# Substitutions in a minibinder against a molybdenum cofactor carrier

The target was the molybdenum cofactor carrier from Microbulbifer.

Target sequence: MSEEIVIFRPEKIISGGQTGADIGGLLAGQRLGIATGGTAPLGYWTEIGDRPEFLKGFGLIENTSPDLEERTRENIRNADATVIFTTNPGSDGTLFTIEFCQVSGKPHLVVSPTDADRVQLVSDFILKNRPQTLNVAGNRESNSQGITEITAETIERALTR

Starting minibinder: NIPPSDRRRARELIREAVRIYEGAKNNDEAVDELFKIYKKIKGNPVLVSVLLGVVKIYRESGSPEEIERRVRELLRKFQ

Predicted complex (target, then binder):
Amino acid sequence: MSEEIVIFRPEKIISGGQTGADIGGLLAGQRLGIATGGTAPLGYWTEIGDRPEFLKGFGLIENTSPDLEERTRENIRNADATVIFTTNPGSDGTLFTIEFCQVSGKPHLVVSPTDADRVQLVSDFILKNRPQTLNVAGNRESNSQGITEITAETIERALTR
Amino acid sequence: NIPPSDRRRARELIREAVRIYEGAKNNDEAVDELFKIYKKIKGNPVLVSVLLGVVKIYRESGSPEEIERRVRELLRKFQ
Repeated sequence: MSEEIVIFRPEKIISGGQTGADIGGLLAGQRLGIATGGTAPLGYWTEIGDRPEFLKGFGLIENTSPDLEERTRENIRNADATVIFTTNPGSDGTLFTIEFCQVSGKPHLVVSPTDADRVQLVSDFILKNRPQTLNVAGNRESNSQGITEITAETIERALTR
Repeated sequence: NIPPSDRRRARELIREAVRIYEGAKNNDEAVDELFKIYKKIKGNPVLVSVLLGVVKIYRESGSPEEIERRVRELLRKFQ
């Protein structure tokens, strides 16, 4: 089987714990047996309500502030690289993530959940940058329905083989 | 061609970014201060390119001497 070798896996996958791409990343880690974590806003807030027990189950800790941008900065600081799943890279939240990655000097990849090449793009990015801790960000489920599972499958497949 | 006022602003920005890196207690503190500047200049592509150029120098350089050489080279581009 030519696809039997995974050259590199992160030791940890983190996110902010929001619906969509954030949970998708954590699910990928869980399915692969990779440690998960990250920083959630104070109160473990998500668009579908506060989820402290669910997010603690992935190892997320609570930030000292409810400010979503502060939580995003913390996850970028605590990672070696960031993958962003979004249908709209120009949205305010996605631009903030991209801009902070740029100023932090940290690698990032913007991936459309509808891109046929998304598995290869993520695989190439991870092999190039070899992050010990990978941060996953992107759209909320409400803004891109189905993105949770697409993100999880994309990352799972990118890290398998 | 870069406008003379943007060339002057670019040189001032390079010097300010260097002061931030050299005065910060650690990289996270420097990044926080640089991001405040980034937000003020993000409408100007020349200045964004300059700021990110300094970020690249500090990320990639292995010595103070290499940083100094590359910062001088960057400053010359905006004379």

Every structure and every change in binding described here was computed by a model, not measured.

## Step 1: F35T

F35T was predicted to bind far more loosely than the starting design. The binder's Phe35, on helix 2, had rested against Phe96, Glu99, Phe100 and Val103 of a target helix. With threonine there, the binder could not be placed reliably. Presumably a small, polar side chain could not cover the largely hydrophobic patch that the ring had buried. Phe35 stayed.

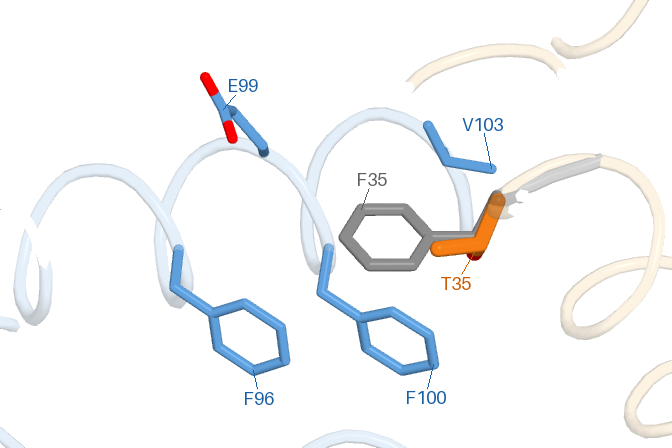
F35T laid onto the earlier design's pose, with the old side chain gray, the new one orange and target Phe96, Glu99, Phe100 and Val103 blue. Here and below, any dashes link polar atoms that lie close in one sampled model; the discussion ignores those that don't recur across predictions.

## Step 2: N27Y

For N27Y, the prediction was that binding improved. Asn27, on binder helix 2, had made no consistent contact with the target, whereas tyrosine formed a hydrogen bond to the backbone of target Ser104. The longer side chain probably carried its hydroxyl across a gap that asparagine could not span. The substitution was carried forward.

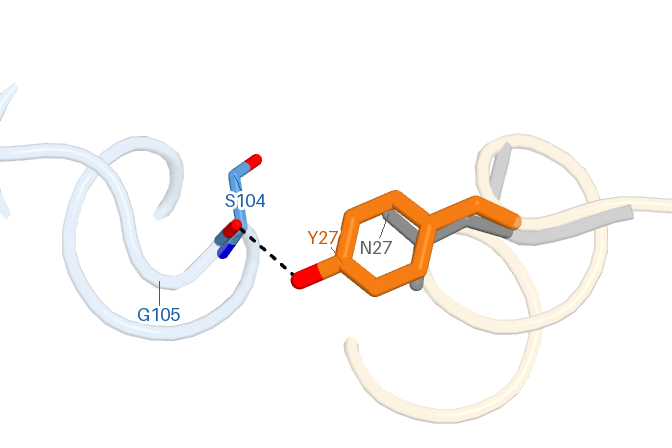
N27Y beside target Ser104 and Gly105.

## Step 3: L34I

L34I made modelled binding weaker than in the best design so far. Leu34, on binder helix 2, only grazed target Val103, and isoleucine actually sat more fully against it, so the contacts did not explain the loss. Branching next to the backbone may have suited the binder's own helical packing less well. Leucine was retained.

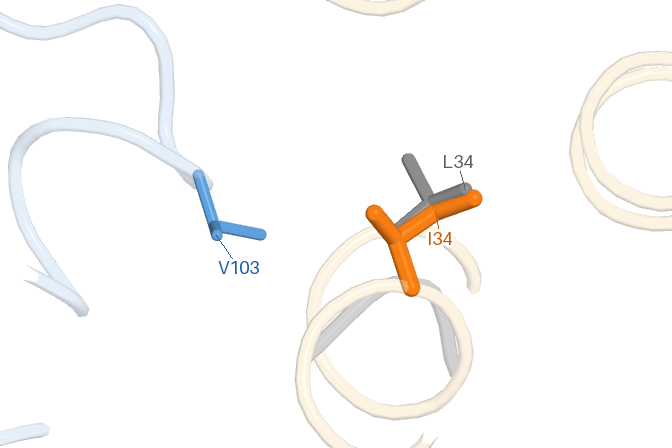
L34I next to target Val103.

## Step 4: V55W

V55W came out far looser in the prediction than the best design so far, and was dropped. Val55, on binder helix 3, had lightly brushed target Gln102, Val103 and Gly105, and the tryptophan variant had no dependable bound arrangement. I suspect the space between the two proteins was much too narrow for an indole ring.

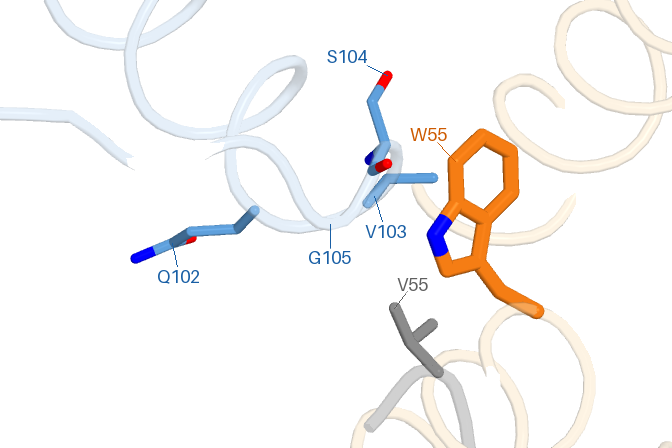
V55W with target Gln102, Val103, Ser104 and Gly105.

## Step 5: L34Y

With L34Y, computed binding worsened. Tyrosine skimmed target Val103 just as leucine had, but a helical turn away, the binder's Tyr38 lost its hydrogen bond to target Glu99. The larger ring may have nudged its neighbours out of position while adding nothing to the interface itself. Leu34 again stayed.

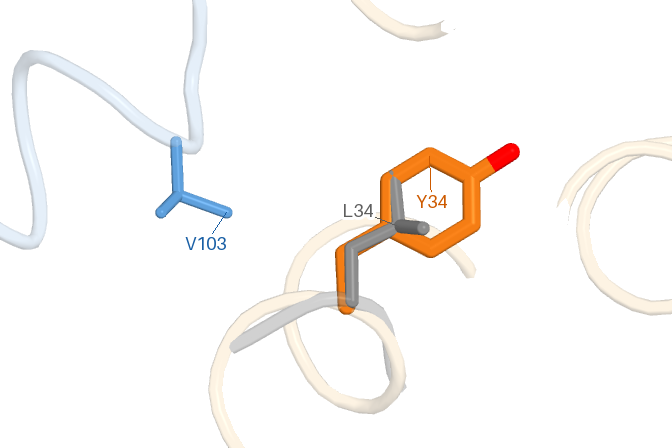
L34Y next to target Val103.

## Step 6: F35I

F35I made predicted binding far weaker and was set aside. Where the binder's Phe35 had spanned target Phe96, Glu99, Phe100 and Val103, isoleucine gave no trustworthy complex. Since isoleucine is thoroughly nonpolar, hydrophobicity alone seemed insufficient, and the reach and flat face of the ring probably mattered too.

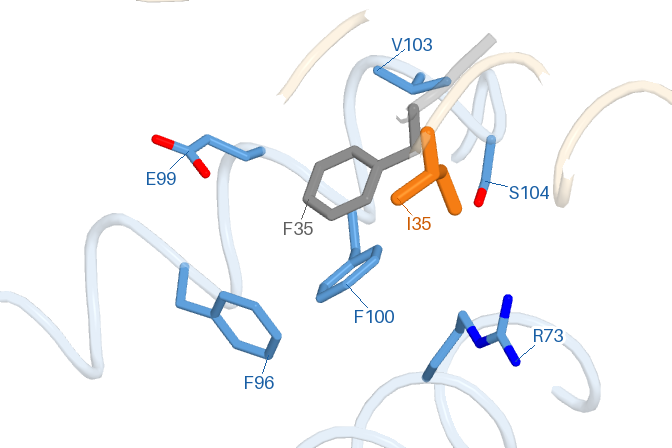
F35I among target Arg73, Phe96, Glu99, Phe100, Val103 and Ser104.

## Step 7: R59V

R59V was modelled as tighter than the best design so far. Arg59, on binder helix 3, had lain against Gly105 in a target loop and hydrogen bonded to its backbone. Valine kept the packing and gave up the bond. A compact side chain may have settled against glycine at less cost than a long, flexible, charged one. R59V was kept alongside N27Y.

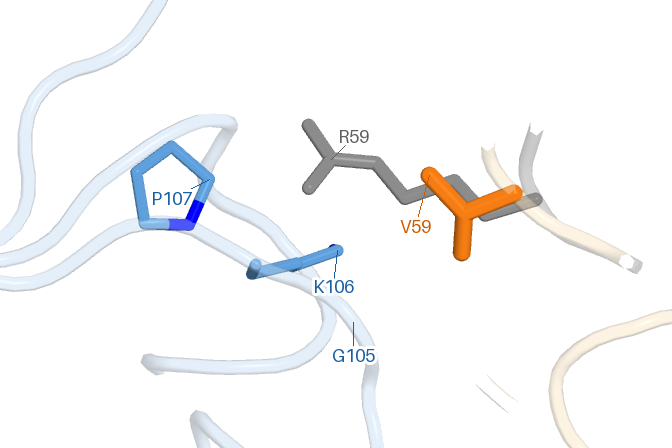
R59V near target Gly105, Lys106 and Pro107.

## Step 8: R15E

In the case of R15E, predicted binding improved. Neither arginine nor glutamate at this site on binder helix 1 touched the target consistently, so the contacts offered no explanation. Reversing a charge in an arginine-rich stretch might have eased repulsion within the binder, though that is a guess. The best design so far now carried R15E+N27Y+R59V.

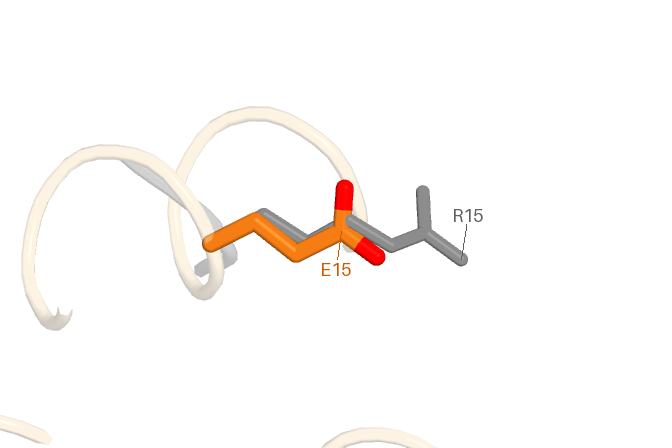
R15E, with no target residue close enough to be drawn.

## Step 9: V59L

V59L weakened the computed binding. Leucine met target Gly105 as valine had, but the hydrogen bond between binder Tyr38 and target Glu99 disappeared. The extra length may have shifted how the binder sat, with consequences elsewhere in the interface. Val59 remained.

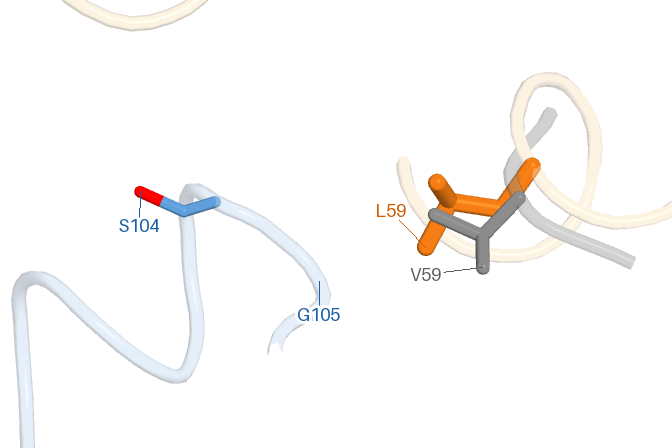
V59L beside target Ser104 and Gly105.

## Step 10: V31S

V31S was expected to bind more loosely than the best design so far. Val31, on binder helix 2, had nestled against target Phe100, Val103 and Ser104. Serine lost the Val103 contact, kept the others and hydrogen bonded to target Arg77, while binder Asp32 gained a salt bridge to target Arg73. These polar gains apparently did not repay the lost hydrophobic packing, and valine was kept.

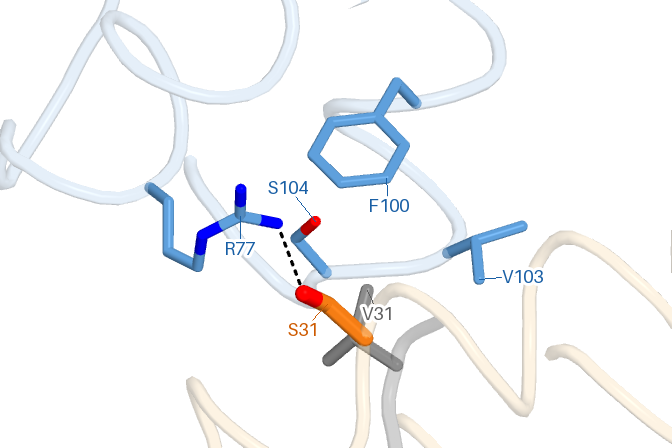
V31S with target Arg77, Phe100, Val103 and Ser104.

## Step 11: S5E

For S5E, modelled binding held at about the same level. Ser5, on binder helix 1, had no lasting contact with the target, and glutamate made none either. The added charge probably lay too far from the interface to matter. It was not carried forward.

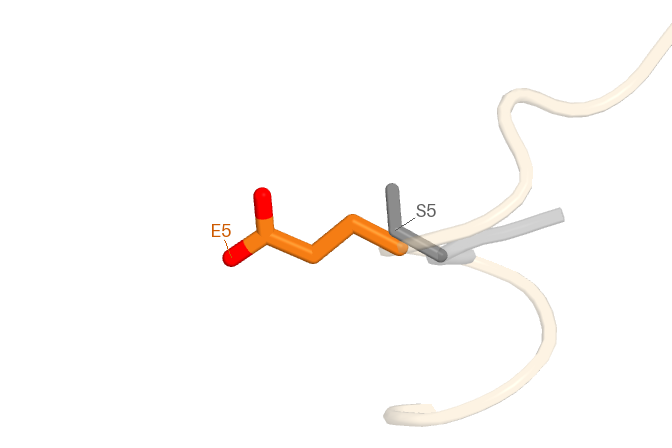
S5E, with no target residue near enough to show.

## Step 12: F35V

F35V made computed binding far weaker. The binder's ring no longer covered target Phe96, Glu99, Phe100 and Val103, and no reliable placement emerged. Valine, like threonine and isoleucine, is branched at the beta carbon and shorter than phenylalanine, so all three likely left this patch poorly filled. Phe35 was retained.

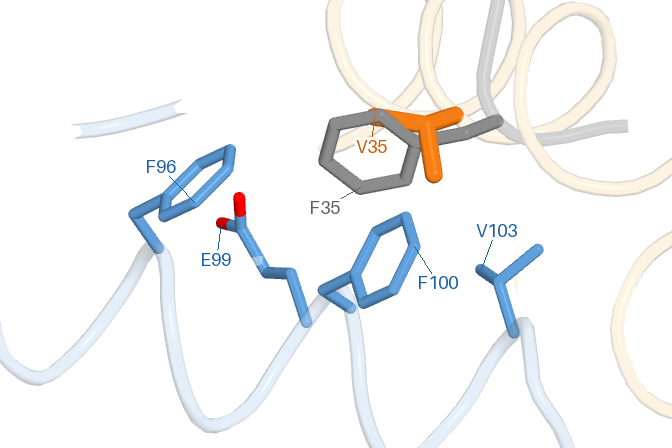
V35 of the F35V variant with target Phe96, Glu99, Phe100 and Val103.

## Step 13: E16R

E16R was essentially indistinguishable in the prediction from the best design so far, and was not adopted. Neither side chain at this site on binder helix 1 engaged the target steadily. The opposite reversal next door had helped, so a simple preference for a more negative binder seemed an unlikely explanation for that earlier gain.

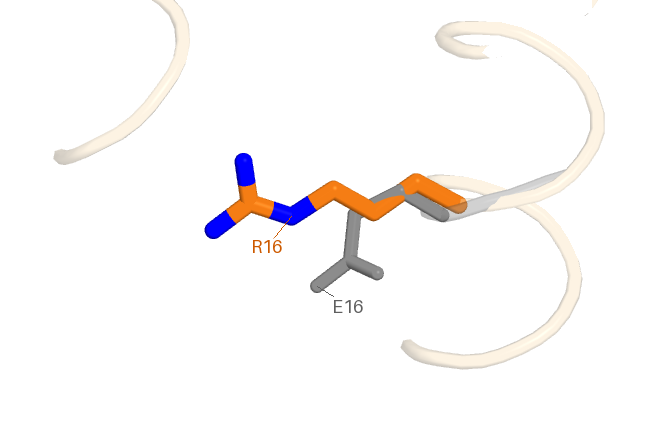
E16R, with no target residue within drawing range.

## Step 14: V55I

With V55I, predicted binding worsened sharply. In the best design so far, the binder's Val55 sat against target Val103, but isoleucine left the complex without a convincing arrangement. A single added methylene was thus very costly, as tryptophan had been, which suggested a site with almost no spare room. Valine stayed.

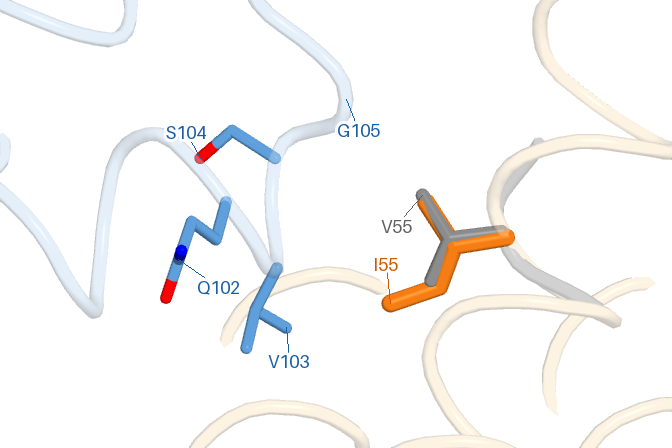
V55I laid onto the earlier design's pose, with target Gln102, Val103, Ser104 and Gly105.

## Step 15: D28N

D28N made no real difference to modelled binding. Asp28, on binder helix 2, leaned against target Arg77 without forming a salt bridge, and the similarly shaped asparagine did the same. The negative charge therefore seemed dispensable here, perhaps because binder Asp32 already paired with that arginine. The design kept Asp28.

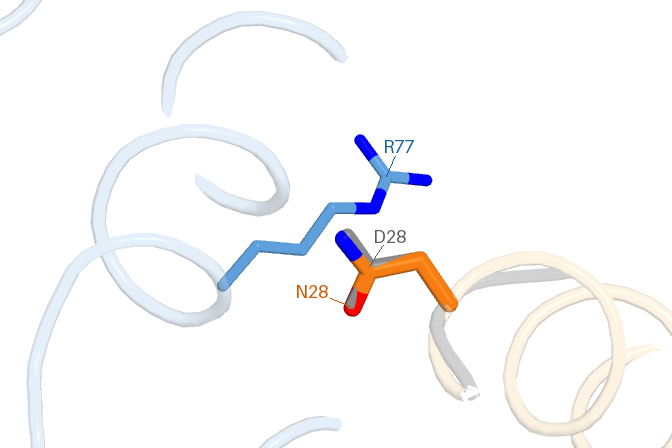
D28N next to target Arg77.

## Step 16: V59Q

V59Q was computed to be looser than the best design so far and was discarded. Glutamine preserved the contact with target Gly105 and restored a hydrogen bond to its backbone. Arginine, leucine and glutamine had now all fared worse than valine, suggesting that compactness counted for more at this binder position than hydrogen bonding.

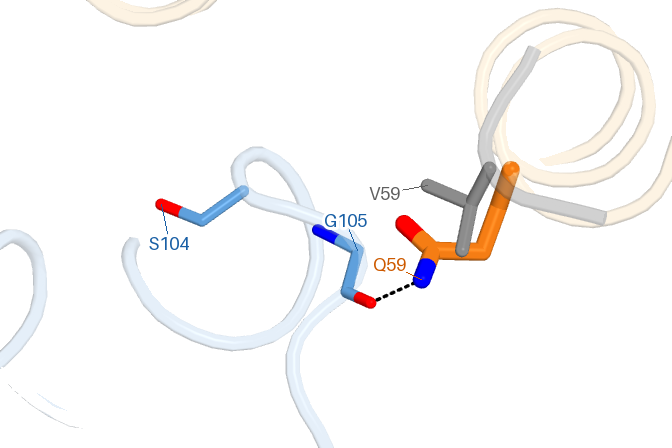
V59Q beside target Ser104 and Gly105.

## Step 17: L52K

For L52K, the prediction was that binding worsened. Leu52, on binder helix 3, had touched target Gln102 and Val103, while lysine reached only Gln102. An unbranched chain with a charged tip was probably a poorer cover for the target's hydrophobic valine. Leucine was retained.

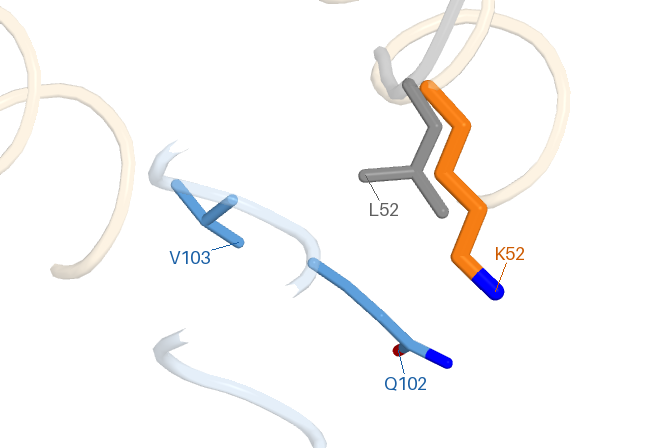
L52K with target Gln102 and Val103.

## The resulting design and what the target favored

The best design overall carried R15E+N27Y+R59V. It was predicted to bind far better than the start, with a confidently modelled interface.

Final sequence: NIPPSDRRRARELIEEAVRIYEGAKNYDEAVDELFKIYKKIKGNPVLVSVLLGVVKIYVESGSPEEIERRVRELLRKFQ

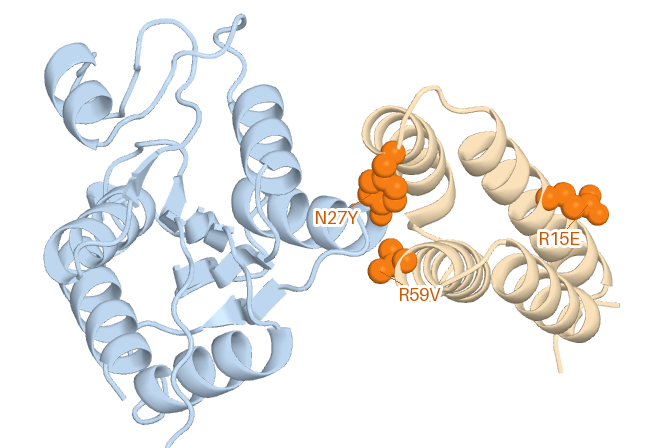
The whole final complex, with the target pale blue, the binder pale orange and the side chains changed by R15E+N27Y+R59V as orange spheres.

The predictions favored a binder whose helices 2 and 3 fitted closely around target Val103 and its neighbours from Phe96 to Gly105. On the binder, the most sensitive positions tested were 35, which favored the broad phenylalanine ring, and 55, where valine beat both larger replacements by a wide margin. Hydrophobic Val31 and Leu52 completed the cover over target Val103, and leucine was the best residue tried at binder position 34.

At the rim, the predictions favored the binder's Tyr27 reaching the backbone of target Ser104, and a compact Val59 against target Gly105. Binder Asp32 paired with target Arg77, and binder Tyr38 and Lys42 with target Glu99, although these were never substituted. Binder Glu15 was favored without a steady contact, while the substitutions at 5, 16 and 28 mattered little.

The predictions argued against smaller branched residues at binder position 35, extra bulk at 55, longer side chains at 59, and polar or charged replacements at 31 and 52. A new hydrogen bond accompanied a gain where it created a fresh contact, but did not make up for replacing a well-fitted valine.